Designing a minibinder for MraZ, swap by swap

The target is the bacterial transcriptional regulator MraZ.

Target sequence: MPSFKGQYEHSIDDKGRVAFPAKLRKNLSPDAQEKFTIVRGQSEECLYLYPENEWQAVEKKLSTVNSFSKKGRLVKRYLLRFAEDLSLDKQNRIALPSDHINYSAIDSKVVFIGMGEHIEIWSPAKLEEADENVSAESIEEIFEQVLGGDLENDGD

Starting binder sequence: GSSDLSSSDRRIAYLVLRMAARRYARRHGEDLSDVMIGFMIFWILFEDSGNLDEAEEAFRQTPFGRFRRHFRRALERALEVLR

Here is the predicted structure of the unmutated complex.
């Protein structure tokens, strides 16, 4: 399992191609064969980029959801509808699909953020907007209110 | 229901629940991949119904149902805090 971390900013060209960060590429499992699946963020105006082998593990686990039920079809549609395959090219770039560029509002710059097993892809403006939307009340403060000062974190 | 939440409050609830999922996996020695996929499914079910009881029941029927109480509690509390 990869351990993607860090934040990297690169320029995207007019054909949607952007250099894949070298430090993230270093942590890419050979099992991915330099292939990825890109999906849209859940409740976030960003993209999620998974190495192909990690996305295949997600799909395998999704296959256990009953496709004949209304809820099962809903879950699968939500997660698979905008999933697209990508590969690194010979210059170690990925080409972001135009629909995904529009969804994420990417213009000329792309921010990659390592999130452990996957990577987030943001426009700088949307990332800044997302960070500012929590400035009146921090996510961490709300998180602590939700858990009630969880003493279990300190060994009970 | 969920149609009454601002898009900002919805995103905050999503992020809080995602953080809670990661913390749960670490503390209970659960497979992070399983917990995060369970979180993704739980959130989808909640967004579809706008009803925490319906989302929890549908989630219970998935292979990730063992996580339902933690996701239910975290989301319920997040919604209370945001109101």
């Amino acid at each position: 399992m990869p351990s993607f971390k860090g934040q990297y900013e690169h320029s995207i060209d007019d054909k949607g191609r952007v250099a894949f960060p070298a430090k993230l590429r270093k942590n890419l499992s050979p099992d991915a064969q330099e292939k990825f699946t890109i999906v849209r963020g859940q409740s976030e105006e960003c993209l999620y980029l998974y190495p192909e082998n990690e996305w295949q593990a997600v799909e395998k686990k999704l296959s256990t959801v009953n496709s004949f039920s209304k809820k099962g079809r809903l879950v699968k549609r939500y997660l698979l509808r905008f999933a697209e395959d990508l590969s690194l090219d010979k210059q170690n770039r990925i080409a972001l699909p135009s629909d995904h560029i529009n969804y994420s509002a990417i213009d000329s710059k792309v921010v990659f953020i390592g999130m452990g097993e996957h990577i987030e892809i943001w426009s700088p403006a949307k990332l800044e907007e997302a960070d500012e939307n929590v400035s009146a009340e921090s996510i961490e403060e709300i998180f602590e209110q939700v858990l009630g000062g969880d003493l279990e974190n300190d060994g009970d | 229901g969920s149609s009454d939440l601002s898009s900002s409050d919805r995103r905050i609830a999503y992020l809080v629940l995602r953080m809670a999922a990661r913390r749960y996996a670490r503390r209970h020695g659960e497979d992070l991949s399983d917990v995060m996929i369970g979180f993704m499914i739980f959130w989808i079910l909640f967004e579809d119904s706008g009803n925490l009881d319906e989302a929890e029941e549908a989630f219970r029927q998935t292979p990730f149902g063992r996580f339902r109480r933690h996701f239910r509690r975290a989301l319920e509390r997040a919604l209370e805090v945001l109101r």

All structures and binding changes here are computed predictions, not lab measurements.

1. What happens to binding if we go with A74V? Result: It is predicted to improve. In binder helix 4, Ala74 only grazes the target's Val146, whereas valine rests against it, probably filling a small hydrophobic gap. Elsewhere, the binder gains contacts with the target's Gln42, Ser43 and Lys71. This design becomes the baseline, the best so far, on which further swaps are made.

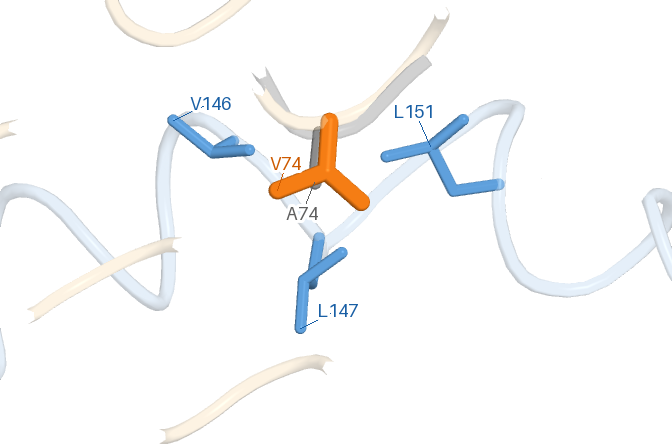
A74V near the target's Val146, Leu147 and Leu151, with the old side chain in gray, the new one in orange and target residues in blue. In every panel, a dashed line is a polar contact in that particular model; the description keeps to bonds found in a majority of the models.

2. Is the R18Y variant a stronger binder? Result: No, it is predicted to be weaker. Arg18, in binder helix 1, forms salt bridges with the target's Glu44 and Glu120. Tyrosine trades them for a hydrogen bond to the target's backbone at Met115, and binder Trp43 loses its hold on target Gln42 and Ser43. This acidic patch seems to prefer a positive charge, so Arg18 stays.

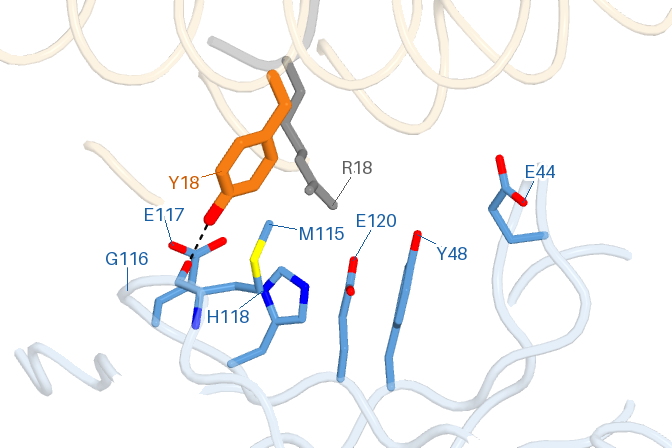
R18Y with target residues including Glu44, Met115 and Glu120.

3. Can R22L with I37Q be regarded as beneficial? Result: No, predicted binding is far worse. In the baseline, Arg22 of binder helix 1 pairs with target Glu117 and hydrogen-bonds to the backbone of target Met115. Ile37 of binder helix 2 lies against target Val58 and Lys61. The variant cannot be placed reliably on MraZ, so its contacts are unknown. Losing the charge, the hydrophobic packing or both could be responsible. Neither swap is kept.

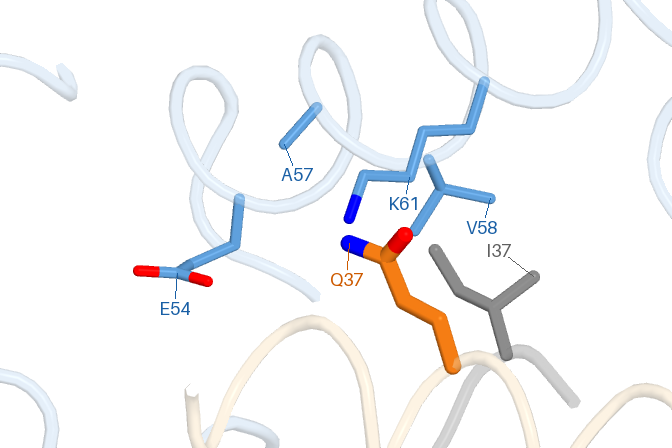
I37Q beside the target's Ala57, Val58 and Lys61.

4. Does a design with S8V and R18L bind better or worse than the baseline? Result: Far worse, by prediction. Both sites lie in binder helix 1, where Ser8 touches target Asn133 and Arg18 bridges target Glu44 and Glu120. No dependable bound structure emerges. Leucine cannot form salt bridges, so the drop fits design 2, though S8V may contribute. The baseline stands.

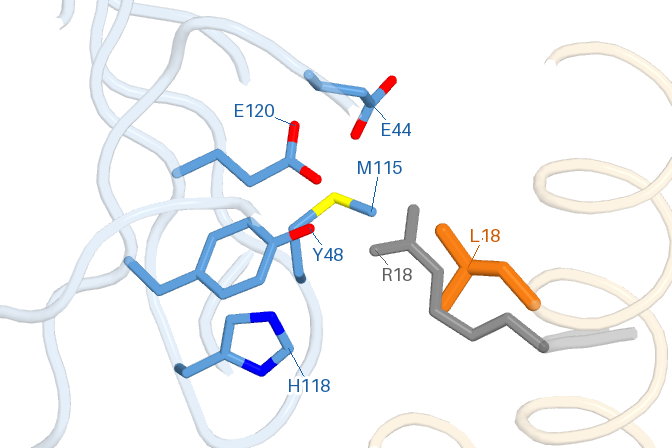
R18L near the target's Glu44, Tyr48 and Glu120.

5. After A13I, M19Q and M40N, does the binder attach better? Result: No, it is expected to attach far less well. In binder helix 1, Ala13 has no consistent partner, while Met19 nestles against target Ile139 and Phe143. In helix 2, Met40 meets target Gln42 through packing and a backbone hydrogen bond. The new arrangement is too uncertain to read. Replacing oily methionines with polar amides plausibly costs packing, but no single swap can be blamed. All three are dropped.

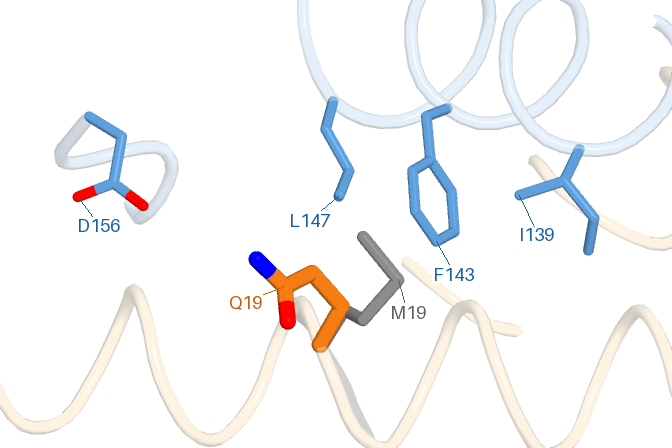
M19Q near the target's Ile139, Phe143 and Leu147.

6. Do I37V and A58D weaken or strengthen binding? Result: They strengthen predicted binding. In binder helix 2, the smaller Val37 keeps isoleucine's contacts with target Val58 and Lys61. In helix 3, Asp58 touches target Lys71 as alanine does and adds a salt bridge to it. The binder's Glu54 now pairs with that lysine too. Charge matching is a likely explanation, although the swaps are not tested apart. Both join the baseline.

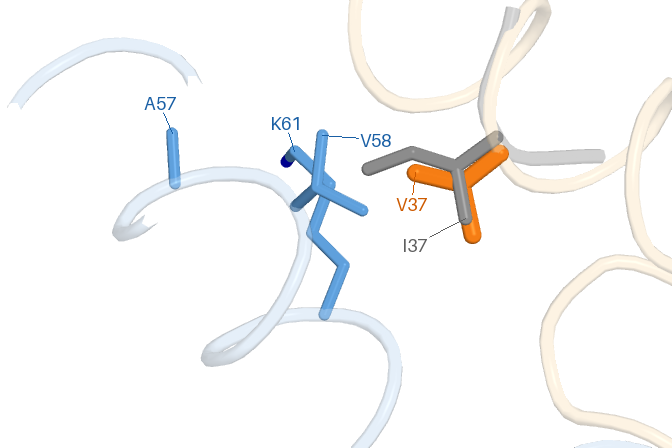
I37V beside the target's Ala57, Val58 and Lys61.

7. What does Y14F do to binding? Result: Nothing really; the prediction is roughly unchanged. Tyr14, in binder helix 1, lies against target Gln42 and Ser43 and hydrogen-bonds to target Tyr48. Phenylalanine gives up that bond, keeps the packing and also touches target Glu44. The hydroxyl therefore looks dispensable. The swap is not adopted from this design.

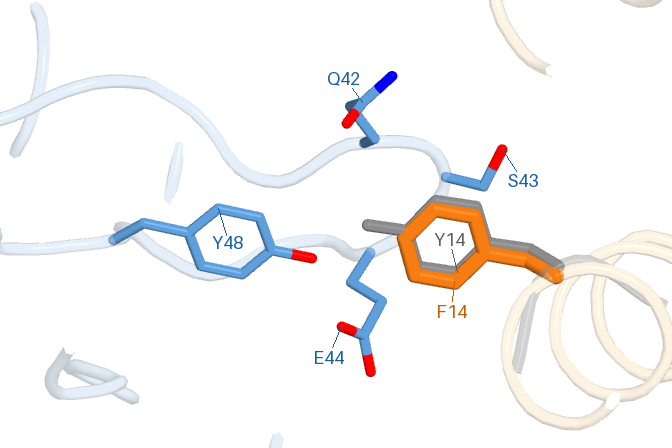
Y14F with the target's Gln42, Ser43, Glu44 and Tyr48.

8. Is the variant with S8R, R11Y and Y14F a stronger binder? Result: Yes, it is predicted to be stronger. All three sit in binder helix 1. Where Ser8 only brushes target Asn133, arginine leans on it and hydrogen-bonds to its backbone. Arg11's salt bridge with target Glu44 and bond to the backbone of target Ala130 give way to a tyrosine that hydrogen-bonds to Glu44 and covers target Glu44, Ala130 and Val134. Phe14 behaves as in design 7, where it is neutral alone, suggesting that the gain involves position 8, position 11 or both. All three enter the baseline.

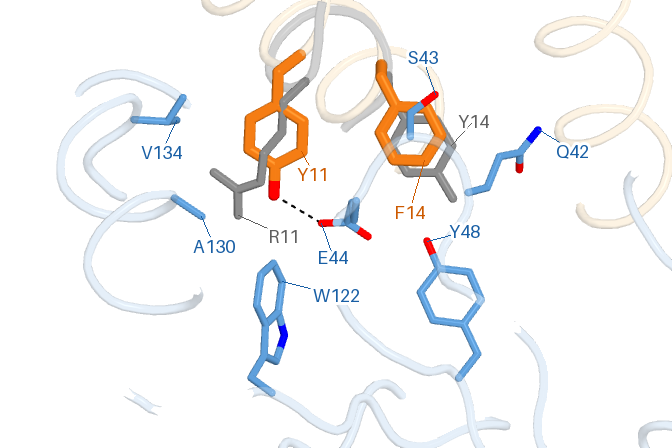
R11Y and Y14F with target residues including Gln42, Glu44, Ala130 and Val134.

9. Is D9E beneficial for engaging the target? Result: No, it is predicted to be inconsequential. Neither aspartate nor the longer glutamate makes a lasting contact with MraZ from this spot in binder helix 1, which probably explains the indifference. Asp9 stays.

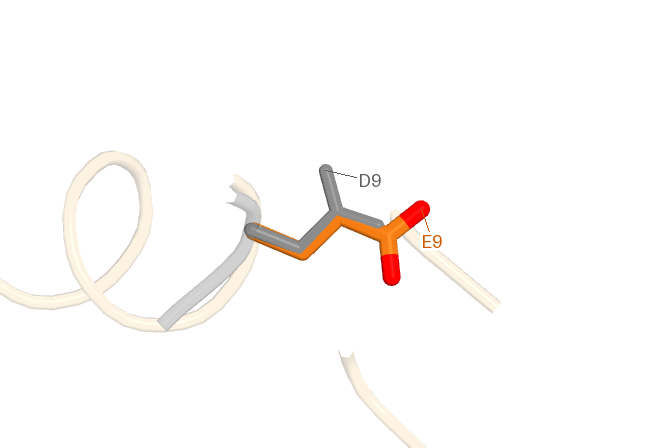
D9E, with no target residue close enough to be drawn.

10. Does the R8Y variant bind better or worse than the baseline? Result: Worse; predicted binding drops. In binder helix 1, tyrosine preserves arginine's packing and backbone hydrogen bond with target Asn133, and even reaches target Val134. The contacts do not explain the loss. Arg8 is retained.

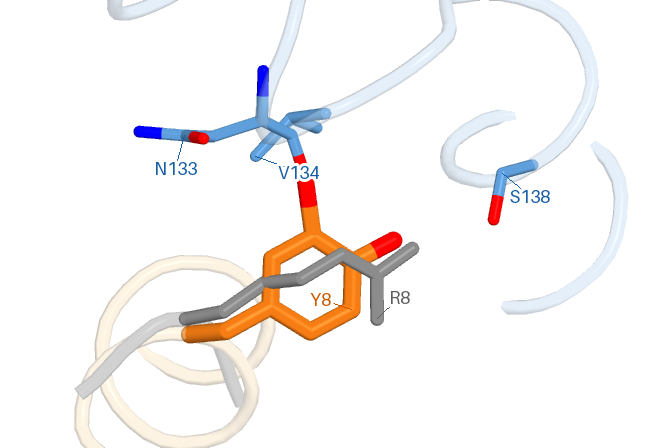
R8Y near the target's Asn133, Val134 and Ser138.

11. After H28R, does the binder attach better? Result: No, it is expected to attach about as before. His28, in binder helix 1, has no regular partner, while arginine forms a salt bridge with target Asp154. That residue sits in a loop near the chain's end, where an ion pair may be too exposed to add much. The baseline keeps His28.

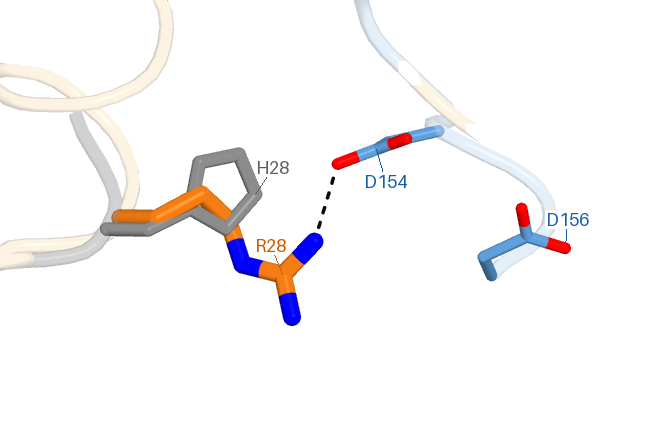
H28R near the target's Asp154 and Asp156.

12. Do H28Y and H70Y weaken or strengthen binding? Result: Neither; predicted binding is steady. Position 28 in binder helix 1 still finds no stable partner, and position 70 in helix 4 merely shifts a glancing touch from target Leu151 to Leu147. Both seem peripheral, and neither swap is kept.

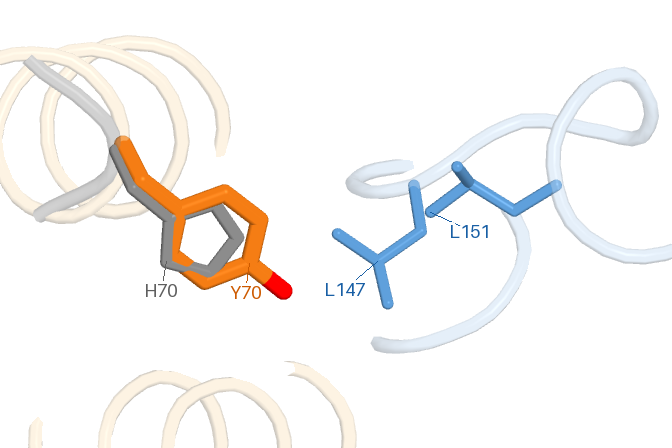
H70Y near the target's Leu147 and Leu151.

13. What happens if we go with R8S and S33D? Result: Predicted binding gets weaker. Serine in binder helix 1 loses Arg8's hydrogen bond to target Asn133 and scarcely reaches that residue. In helix 2, Asp33 keeps Ser33's contact with target Lys61 but brings a negative charge near the target's Glu54. Lost contact, repulsion or both may be the cause. The baseline is unchanged.

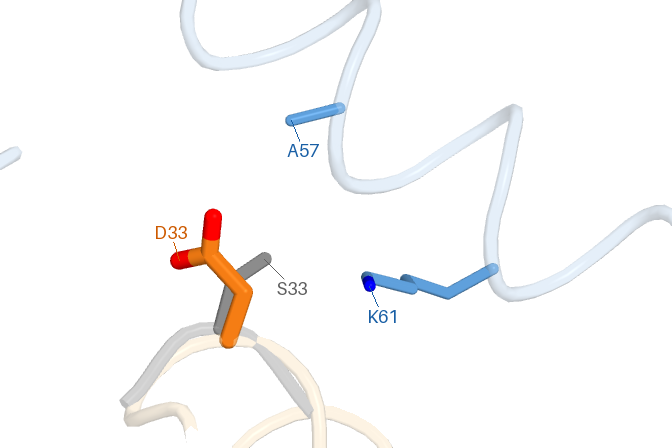
S33D beside the target's Ala57 and Lys61.

14. Do F39W and I44Y make a stronger binder? Result: No, a weaker one is predicted. Both lie in binder helix 2. Either ring at position 39 only skims target Gln42. Ile44 fits among target Leu74, Val75, Tyr78 and Leu79, and tyrosine loses the Leu79 contact. Binder Leu45 and Asp48 also part from target Val75 and Leu74, respectively. A bulky, more polar ring may fit this hydrophobic patch poorly, though F39W could share the blame. Both are dropped.

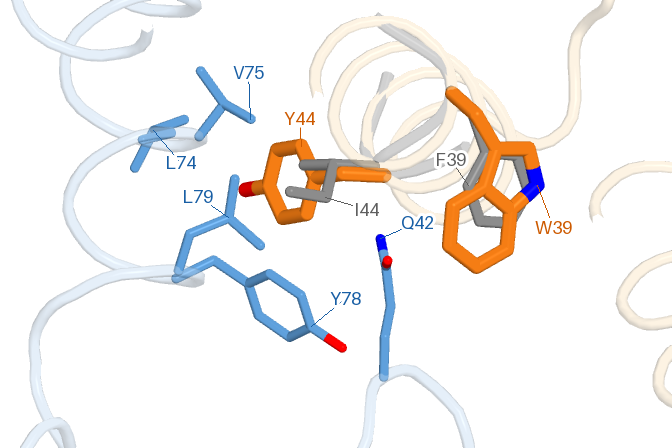
I44Y and F39W with the target's Gln42, Leu74, Val75, Tyr78 and Leu79.

15. Are A20F and R27K beneficial together? Result: No, they make little predicted difference. In binder helix 1, Phe20 adds target Phe143 to alanine's contact with target Leu147. Lys27 forms a salt bridge with target Glu152, which Arg27 hardly reaches. The extra contacts bring no evident gain, and the baseline stands.

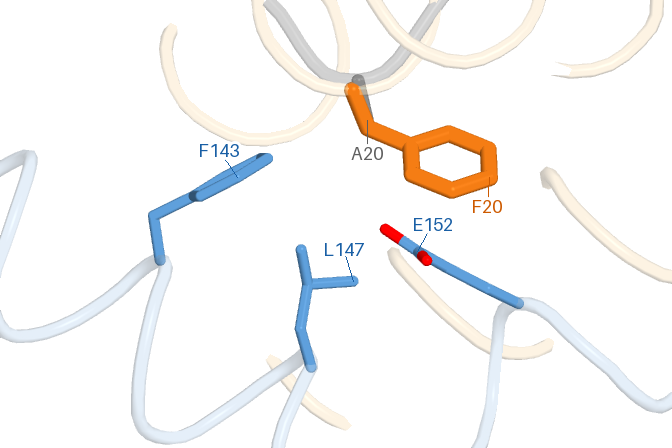
A20F near the target's Phe143, Leu147 and Glu152.

16. Does a design with F14Q and P63H bind better or worse than the baseline? Result: Worse; predicted binding falls sharply. In binder helix 1, Phe14's packing against target Gln42, Ser43 and Glu44 dwindles to glutamine's faint contact with target Ser43 and Tyr48. Binder Arg18 also loses its salt bridge to Glu44, and binder Met40 its backbone hydrogen bond to Gln42. His63, in a binder loop, touches target Thr64 just as proline does. The missing aromatic ring is the likelier cause, but removing proline may also loosen the loop. Neither swap is kept.

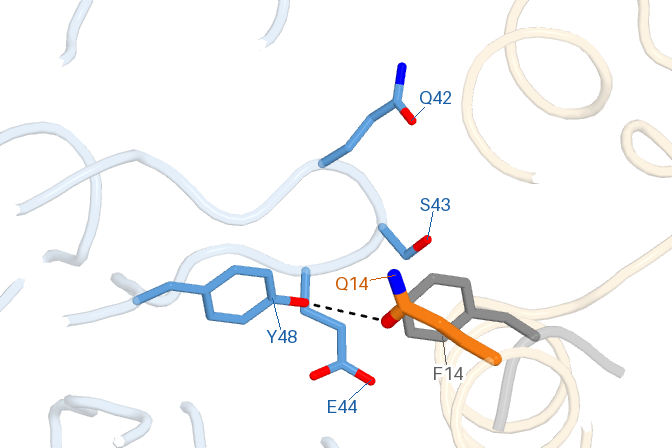
F14Q with the target's Gln42, Ser43, Glu44 and Tyr48.

The best overall is design 8, which carries S8R, R11Y, Y14F, I37V, A58D and A74V. Its interface is modelled with confidence, and it is predicted to bind far better than the starting binder.

Final binder sequence: GSSDLSSRDRYIAFLVLRMAARRYARRHGEDLSDVMVGFMIFWILFEDSGNLDEAEEDFRQTPFGRFRRHFRRVLERALEVLR

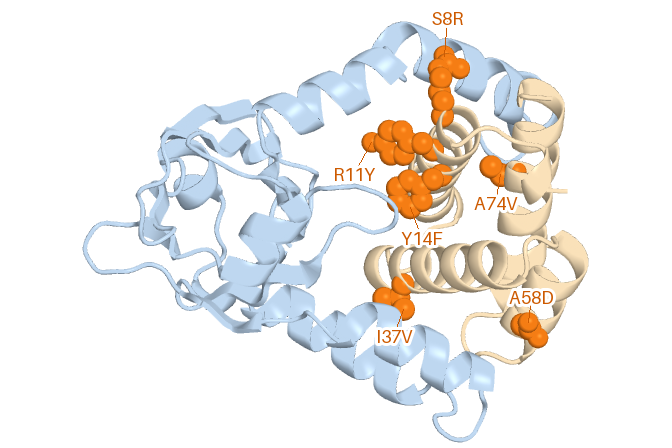
The final complex, with MraZ in pale blue, the binder in pale orange and side chains that differ from the start as orange spheres.

So what does MraZ want from a binder? Along binder helix 1, the predictions favor arginine at 18, facing target Glu44 and Glu120, and arginine over tyrosine at 8, beside target Asn133. Position 14 accepts phenylalanine or tyrosine against target Gln42 and Ser43. Combined swaps also point, less firmly, to tyrosine at 11, methionine at 19 by target Ile139 and Phe143, and arginine at 22 opposite target Glu117.

Across the binder's other helices, the favored designs have hydrophobic side chains of moderate size: valine or isoleucine at 37, methionine at 40, isoleucine at 44 and valine at 74, of which only the last is tested alone. The best also offers target Lys71 acidic partners at binder positions 48, 54 and 58.

The predictions argue against removing the charge at 18 and, more tentatively, against polar amides at 14, 19, 37 or 40, a bulky ring at 44 and an acid at 33. Extra contacts from binder positions 20, 27 and 28 appear to buy little.